Researcher: The target is a DUF960 domain-containing protein from Bacillota: MFNGKRYITRGIKENIRVDMQIYMWKLIDKLKRKENFQLDYLQVFKLEPKKIDGLTFQKIIHKQEVEPYSDTKIVSVSDIVSKKIFVISSTDEEGQEYSTMMLSNEY

The starting binder is a 116-residue nanobody: QLQLVESGGGLVQAGGSMRLSCAASGSISSYTMGWHRQAPGKQRELVAAITDEGELYDDSVKGRFTISRDNTKNTVYLQMNSLKVEDTAVYYCARYDDSRLWGIYWGQGTQVTVSS

Computed backbone of the complex, before any changes:
């Protein structure tokens, strides 16, 4: 899973900074390298603001539902995003793997 | 200082093909590299990126564009097939800092014009 070409939807292109997109793909790549770990075909990212001592940071929650996994990153960025994102591993009609990052409302 | 120099742009008819090159003044082998484009009156947008784990594309270029790299020449390529008028833009090479969420180094850009 997550071994083929990777795509982003219009919703991602228009709403999510490219450095954030690349970071989320890298978080999936970390899971691909994790030994004895089962990847779900659906990866969920929750992007939320987080206030700490009056300052606002970007919170990124990376989750799987079927094989339990949750990891949280808090990072400092100039533009805070509040969105739910799906990354879905799929197979085309010819049996080639591909993956798509999308907003949850584009599913 | 890192320099990225794009080449290969020009005028092409719709349905045609074009290959862009980006020569870097330093090593690219440990970095994510990408191509962005900016059409007149629009914001700069991702077209494709290449990491050590794979290739990333905007959905609108699926099946038409291919990103590749030659680390020994510090060069990134964008093969563009089945070009459409909507692909008309200035195309920019980019190097990303994988350890930070910001820090993008840009080239000067190369114009691609697709005529009907």
């Amino acid at each position: 899973m997550f071994n083929g070409k990777r795509y982003i939807t219009r919703g991602i292109k228009e709403n999510i900074r490219v450095d954030m997109q690349i970071y989320m793909w890298k978080l999936i790549d970390k899971l691909k390298r994790k030994e004895n770990f089962q990847l779900d075909y659906l990866q969920v990212f929750k992007l939320e603001p987080k206030k700490i001592d009056g300052l606002t940071f970007q919170k990124i929650i990376h989750k799987q539902e079927v094989e339990p996994y949750s990891d949280t990153k808090i990072v400092s960025v100039s533009d805070i995003v509040s969105k739910k994102i799906f990354v879905i591993s799929s197979t085309d009609e010819e049996g080639q793997e591909y993956s798509t990052m999308m907003l949850s409302n584009e599913y | 200082q890192l320099q990225l120099v794009e080449s290969g742009g020009g005028l092409v008819q719709a349905g045609g093909s074009m290959r862009l090159s980006c020569a870097a003044s330093g090593s690219i082998s440990s970095y994510t590299m990408g191509w962005h484009r900016q059409a007149p009156g629009k914001q700069r947008e991702l077209v494709a990126a290449i990491t050590d784990e794979g290739e990333l594309y905007d959905d609108s270029v699926k099946g038409r564009f291919t990103i590749s790299r030659d680390n020994t020449k510090n060069t990134v390529y964008l093969q563009m097939n089945s070009l459409k008028v909507e692909d008309t833009a200035v195309y920019y090479c980019a190097r990303y800092d994988d350890s930070r969420l910001w820090g993008i180094y840009w080239g000067q850009g190369t114009q691609v014009t697709v005529s009907s």

Where does it sit?

Modeller: Every structure and effect on binding here is computed rather than measured. Numbering runs sequentially along each chain, without an antibody scheme. The binder's CDR2 pairs backbone to backbone with the target strand Arg6 to Ile8. Its Thr32, His36, Leu46 and Tyr96 cover target Val18 and Ile22 on a helix, while CDR3 reaches target Tyr23, Val75 and Val77. Acidic binder residues meet target Lys13, Lys26, Lys32 and Arg33.

Researcher: Each round mutates the best binder so far, the parent sequence. What happens to binding with Y57E?

Modeller: It is predicted to weaken, so the parent stays. Binder Tyr57 rests against target Lys5 and Tyr7 and makes backbone hydrogen bonds to Arg6 and Ile8. The glutamate variant has no reliable placement, suggesting that the ring helps seat this strand pairing.

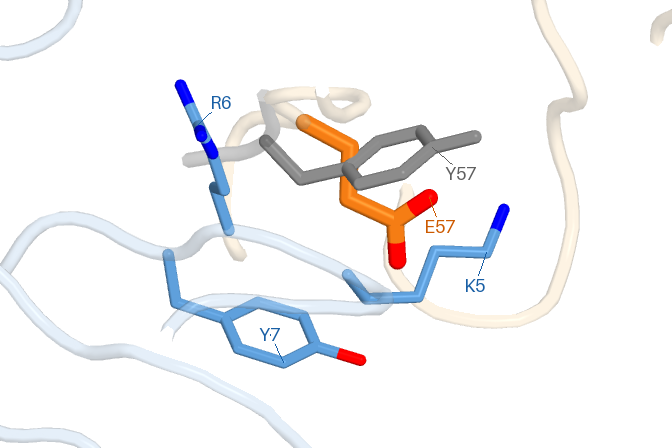
Y57E beside target Lys5, Arg6 and Tyr7, with the old side chain gray, the new one orange and target residues blue. Throughout, dashed lines are the polar contacts of just the one model drawn; the text follows the consensus of the predictions, so the two can differ.

Researcher: Could T51S give the binder a tighter hold?

Modeller: Yes, a tighter predicted hold, and T51S is carried forward. Binder Thr51 only grazes target Lys26, and serine makes no lasting contact, but binder Thr32 gains a hydrogen bond to that lysine. Removing a methyl group may let the neighbouring loop settle.

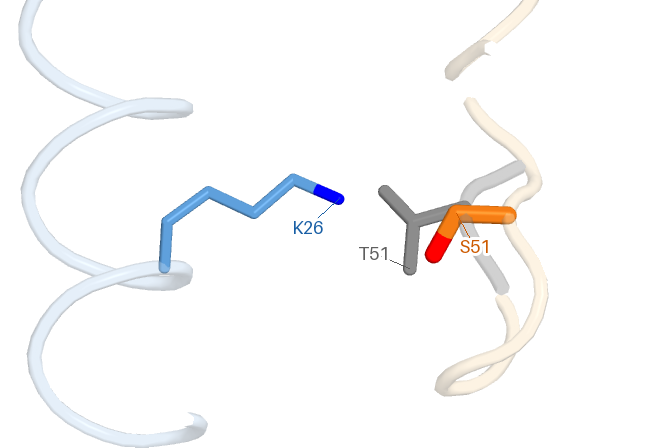
T51S near target Lys26.

Researcher: Is L56N better, worse or the same as the parent sequence?

Modeller: Far worse, by prediction. Binder Leu56 lies against target Arg6, Tyr7 and Trp25, whereas asparagine leaves the docking uncertain. A polar amide probably suits that largely aromatic surface poorly.

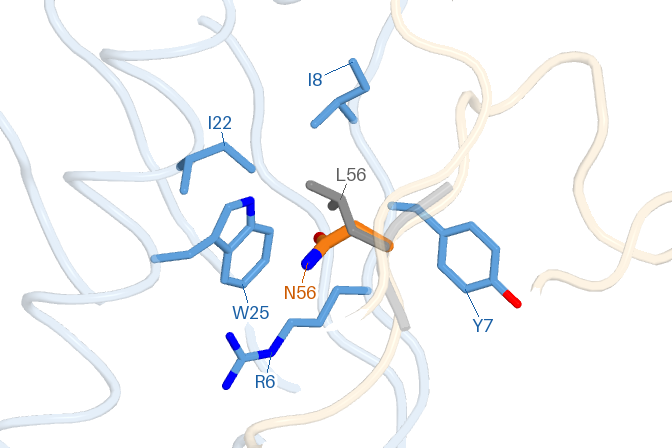
L56N laid onto the parent's pose, near target Arg6, Tyr7 and Trp25.

Researcher: Should S99E+L101V+W102Y count as a downgrade?

Modeller: Yes, a predicted downgrade. In the binder's CDR3, Glu99 brushes target Tyr23, where serine had no stable contact. Val101 keeps target Tyr23 and Val75 but trades Val77 for Met20, and Tyr102 leaves target Ser76 for Arg17, Asp19 and Val77. Binder Thr32, Glu45 and Tyr57 also lose contacts, and no single mutation can be blamed.

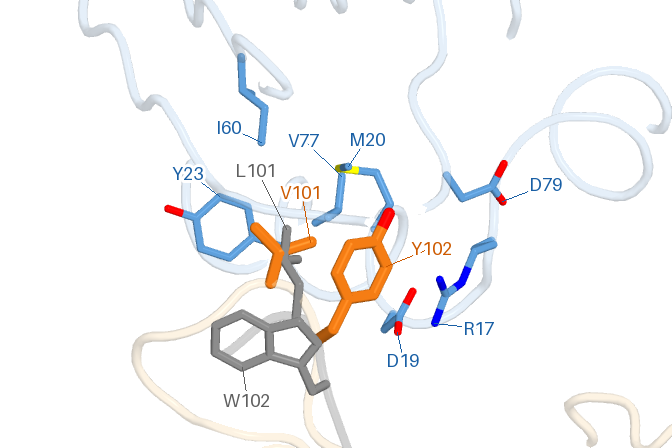
L101V+W102Y among target Arg17, Asp19, Met20, Tyr23 and Val77.

Researcher: Does E53D+L101I+W102E disrupt association?

Modeller: No, modelled association is promoted, and this becomes the parent. Binder Asp53 keeps the salt bridge to target Arg33 and adds one to Lys32, plus a backbone hydrogen bond to Arg6. Ile101 extends leucine's packing to target Asp19 and Met20. Where tryptophan leaned on target Ser76, Glu102 forms a salt bridge with Arg17, lies against Val77 and hydrogen-bonds to Ser78. Together these gains apparently outweigh lost hydrogen bonds to target Ile8 and Lys26.

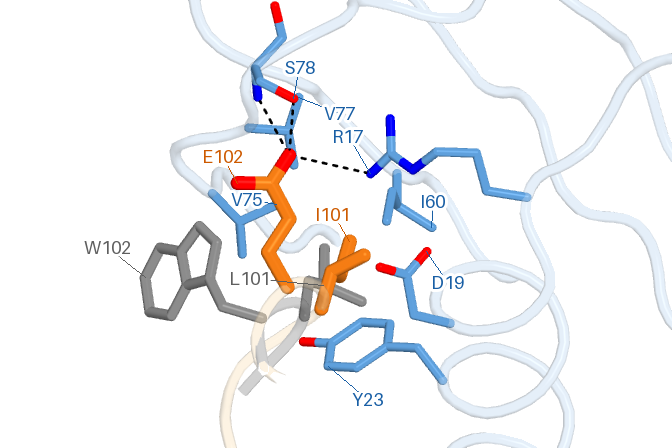
L101I+W102E with target Arg17, Asp19, Tyr23, Val77 and Ser78.

Researcher: What happens if we go with D53Q+D97Q+E102H?

Modeller: Predicted binding gets much weaker. Binder Gln53 loses the salt bridges to target Lys32 and Arg33, Gln97 loses a backbone hydrogen bond to target Lys26, and His102 gives up target Arg17 and Ser78. Backbone bonds to target Ile8 return, but stripping acids from this basic site likely costs more.

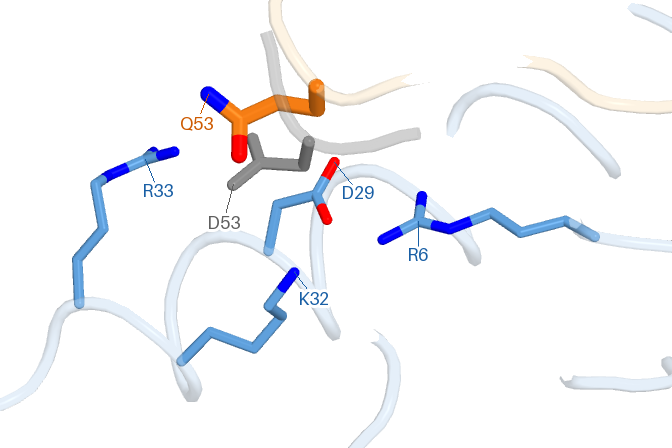
D53Q near target Arg6, Asp29, Lys32 and Arg33.

Researcher: Could Y96M+E102Y tighten the hold?

Modeller: No, a far looser hold is expected. Binder Met96 only skims target Val18 and Ile22, which tyrosine covered, and Thr32 also slips off Ile22. Binder Tyr102 keeps none of glutamate's contacts. Either mutation could be responsible.

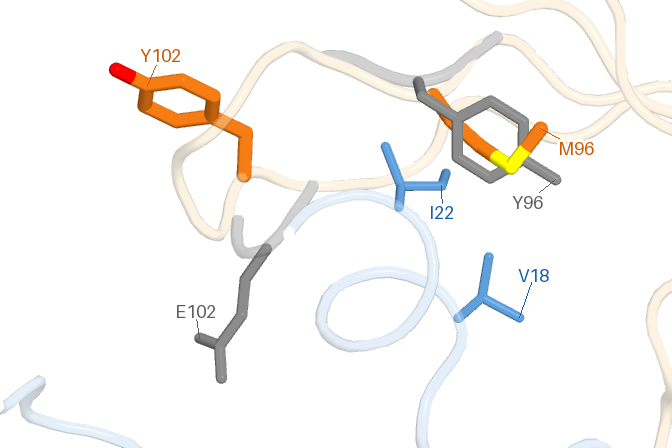
Y96M+E102Y with target Val18 and Ile22, the parent laid onto the new pose.

Researcher: How does L56E+Y57E+I101L compare with the parent sequence?

Modeller: Far worse in the prediction. The parent's Leu56 and Tyr57 line the target strand, and its Ile101 fills the patch around target Tyr23; the variant has no dependable pose. The two new charges are plausible culprits, since Y57E already hurts alone and earlier parents tolerate Leu101.

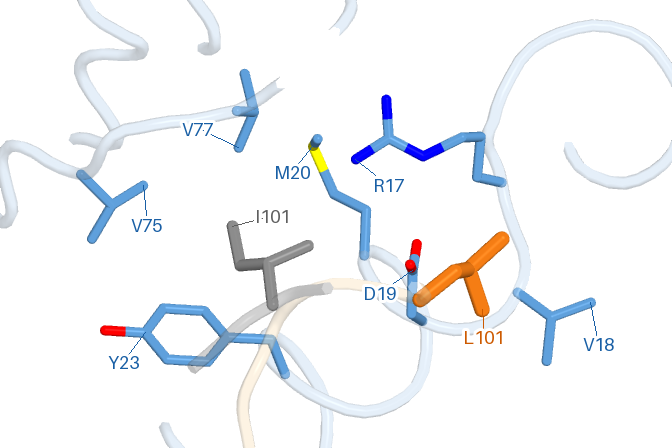
I101L laid onto the parent's pose, near target Met20, Tyr23, Val75 and Val77.

Researcher: Is S99E+I104V a downgrade?

Modeller: No, a predicted upgrade, and both mutations are kept. Binder Glu99, like serine, only grazes target Tyr23 and Lys26, while Val104 loses isoleucine's contact with target Asp19. These contacts don't explain the gain, though an acid near lysine may offer some attraction.

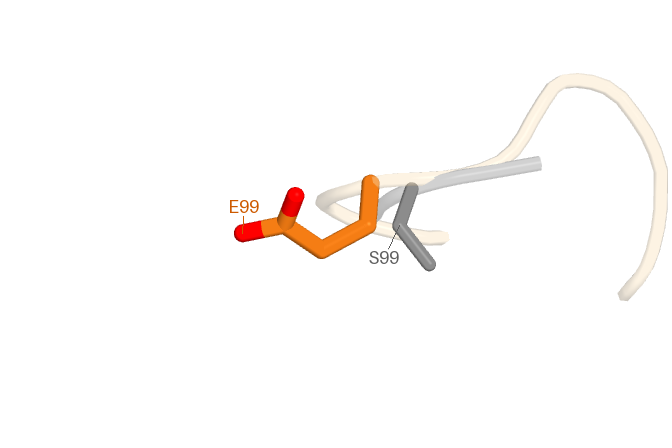
S99E, with no target residue close enough to draw.

Researcher: Does E102D disrupt association?

Modeller: Yes, computed association weakens. Binder Glu102 reaches target Arg17, Val77 and Ser78, but aspartate makes only glancing contact with them. The charge is unchanged and the side chain is one methylene shorter, so reach appears to matter.

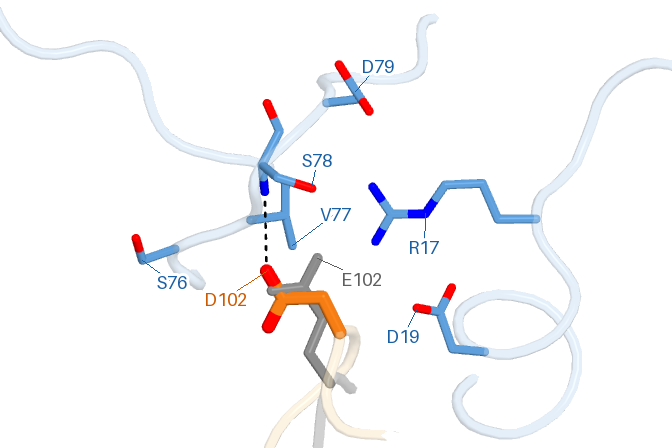
E102D beside target Arg17, Val77 and Ser78.

Researcher: What does D52Y+L56F+D97G do to binding?

Modeller: It is expected to get much weaker. In the parent, Asp52 brushes target Arg33, Leu56 sits against target Arg6 and Tyr7, and the Asp97 backbone bonds to target Lys26. The variant cannot be placed reliably. Bulky rings may crowd CDR2, or glycine may loosen CDR3, but the effects aren't separable.

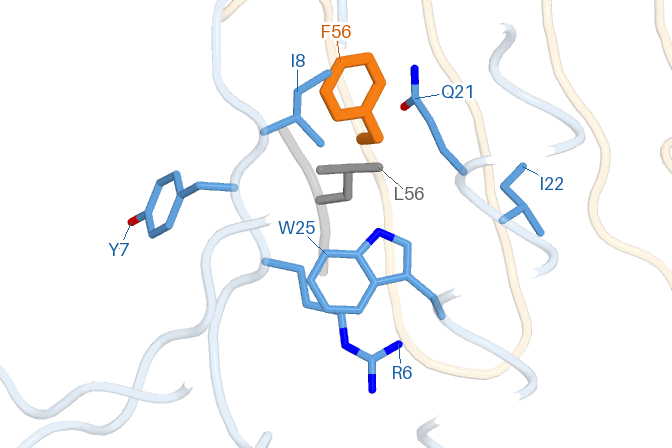
L56F among target Arg6, Tyr7, Ile8 and Trp25.

Researcher: Could L56K give a tighter hold?

Modeller: No, the modelled hold is far looser. Leucine's packing against target Arg6 and Tyr7 gives way to an uncertain pose. Lysine would put a positive charge beside that arginine, in a spot that seems to prefer hydrocarbon.

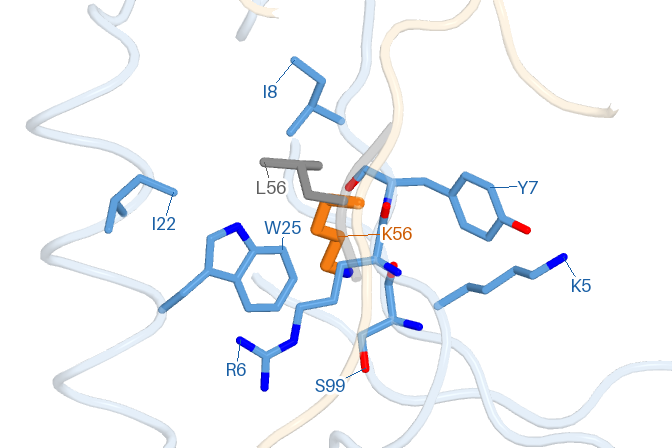
L56K laid onto the parent's pose, near target Arg6, Tyr7 and Trp25.

Researcher: Is D53K better, worse or the same?

Modeller: Far worse, as predicted binding goes. Binder Asp53 pairs with target Lys32 and Arg33 despite lying near Asp29. Lysine still touches target Asp29, but loses both bridges and brings a like charge close to Arg33. The basic pair seems to set the charge preference here.

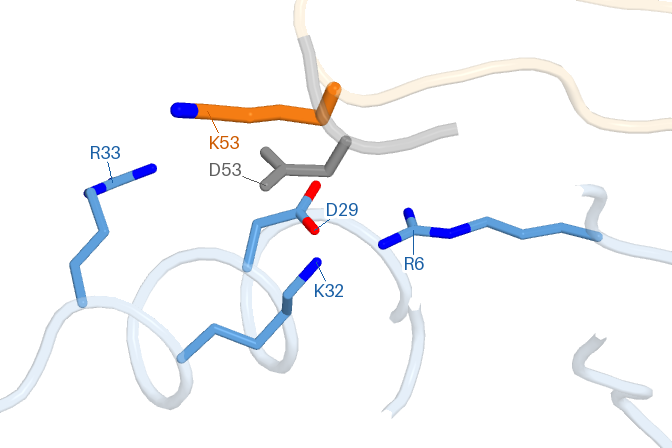
D53K facing target Asp29, Lys32 and Arg33.

Researcher: Should we consider E99D+E102R a downgrade?

Modeller: Yes, a large predicted one. Binder Asp99 stays marginal, as glutamate was, while Arg102 loses the bonds to target Arg17 and Ser78 and merely skims Asp19. Binder Asp53 and Asp97 lose bonds too. Charge reversal near target Arg17 is the likelier cause, though it isn't isolated.

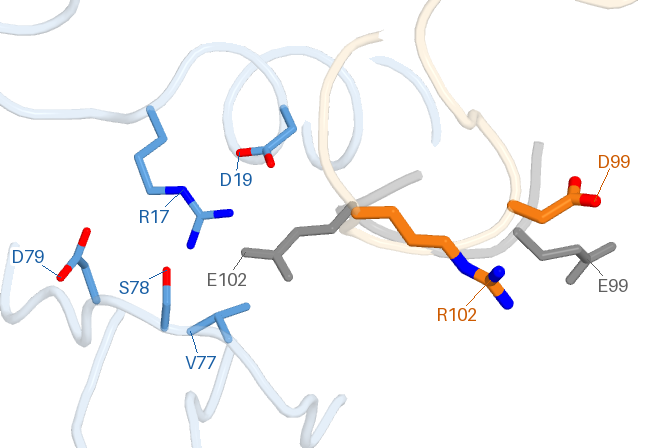
E99D+E102R with target Arg17, Asp19 and Ser78.

Researcher: Does E55D disrupt association?

Modeller: No, predicted association is essentially unaffected, and the parent keeps Glu55. Both residues bond backbone to backbone with target Arg6, and aspartate adds a similar bond to Gly4. A contact made through the main chain plausibly cares little about side-chain length.

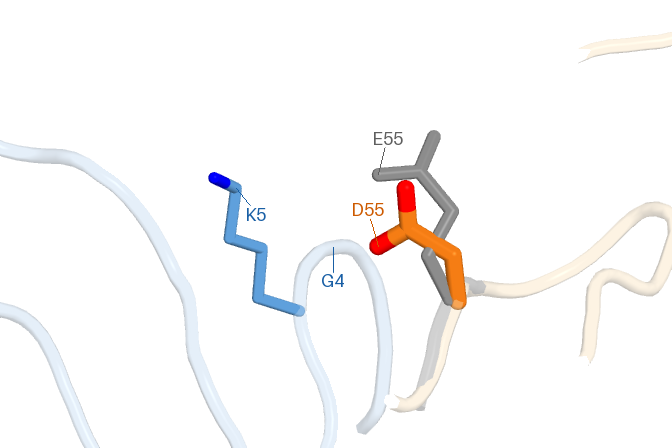
E55D beside target Gly4 and Lys5.

Researcher: What happens with L56D+D97S?

Modeller: Computed binding falls sharply. The parent's Leu56 contacts target Arg6 and Tyr7, and its Asp97 bonds to target Lys26, but no trustworthy pose emerges for the variant. Losing leucine would fit the other results at position 56, although D97S may contribute.

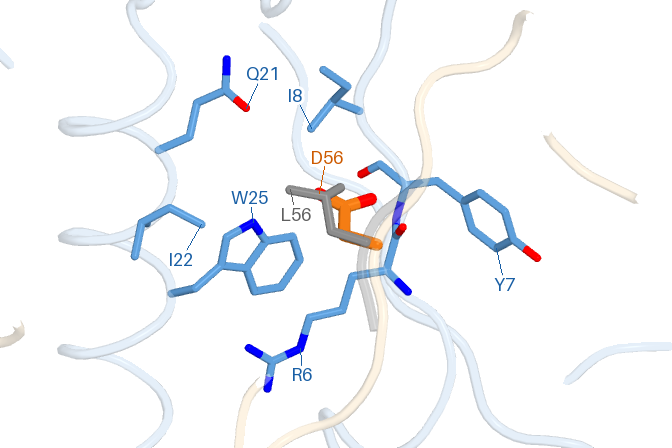
L56D laid onto the parent's pose, near target Arg6, Tyr7 and Trp25.

Researcher: Could L56T strengthen the hold?

Modeller: No, it is predicted to be much looser. Binder Thr56 still meets target Arg6 but no longer Tyr7, and Asp53 loses its bridge to target Lys32. New contacts with target Lys13 and Ile8 don't compensate. Threonine is probably too short and polar to replace leucine.

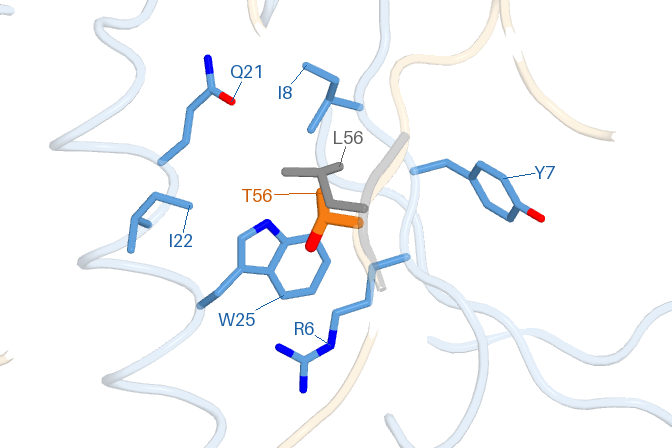
L56T among target Arg6, Tyr7, Ile8 and Trp25.

Researcher: Is Y96I better, worse or the same as the parent sequence?

Modeller: Better in the prediction, so it is kept. Binder Ile96 retains target Ile22 but gives up tyrosine's contact with Val18. Binder Glu45 gains a salt bridge to target Lys13, while Asp53 and Asp97 lose bonds to target Lys32 and Lys26. The smaller side chain may let the binder reseat, but that Glu45 bridge also appears in poorer variants, so the contacts don't settle the reason.

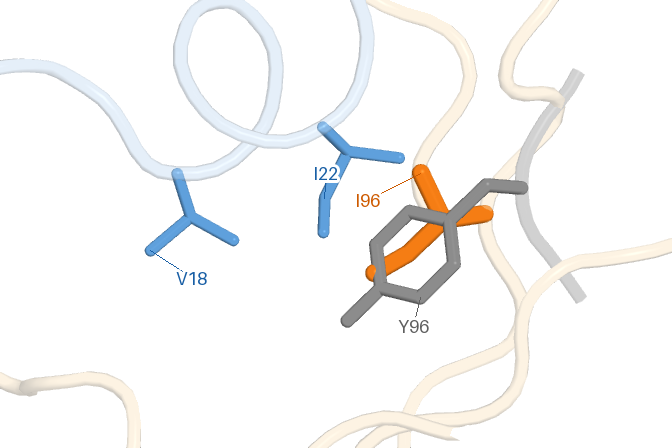
Y96I beside target Val18 and Ile22.

Researcher: Which design ranks highest overall?

Modeller: The one carrying T51S+E53D+Y96I+S99E+L101I+W102E+I104V, which has a confidently modelled interface and is predicted to bind far better than the start: QLQLVESGGGLVQAGGSMRLSCAASGSISSYTMGWHRQAPGKQRELVAAISDDGELYDDSVKGRFTISRDNTKNTVYLQMNSLKVEDTAVYYCARIDDERIEGVYWGQGTQVTVSS

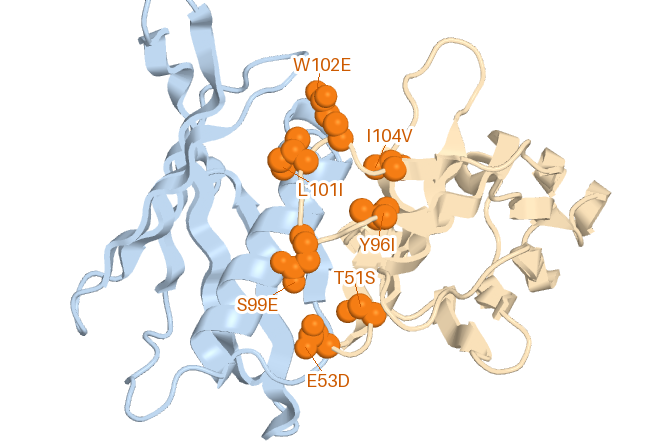
The whole final complex, target pale blue and binder pale orange, with side chains that differ from the start as orange spheres.

Researcher: What does this target want from a binder?

Modeller: The predictions favor a paired strand and nonpolar packing, bordered by acids. Binder residues 55, 57 and 59 bond through their backbones to target Arg6 and Ile8. Alongside them, leucine at 56 fits against target Arg6, Tyr7 and Trp25, and tyrosine at 57 lies against Tyr7. Isoleucine suits binder position 96 over target Ile22, an aliphatic residue at 101 covers target Tyr23 and Val77, and serine is preferred to threonine at 51.

Around that core, the best design sets Asp53 against target Lys26 and Arg33, Glu45 and Asp58 against target Lys13, and Asp98 and Glu99 against target Lys26, with Glu99 also reaching Lys30. Binder position 102 favors glutamate, long enough to engage target Arg17 and Ser78.

The predictions argue against polar or charged residues at 56, glutamate at 57, a positive charge at 53 and a shorter acid at 102. Phenylalanine at 56, replacements for Asp97, and histidine, tyrosine or arginine at 102 also look unfavorable, though they appear only alongside other mutations.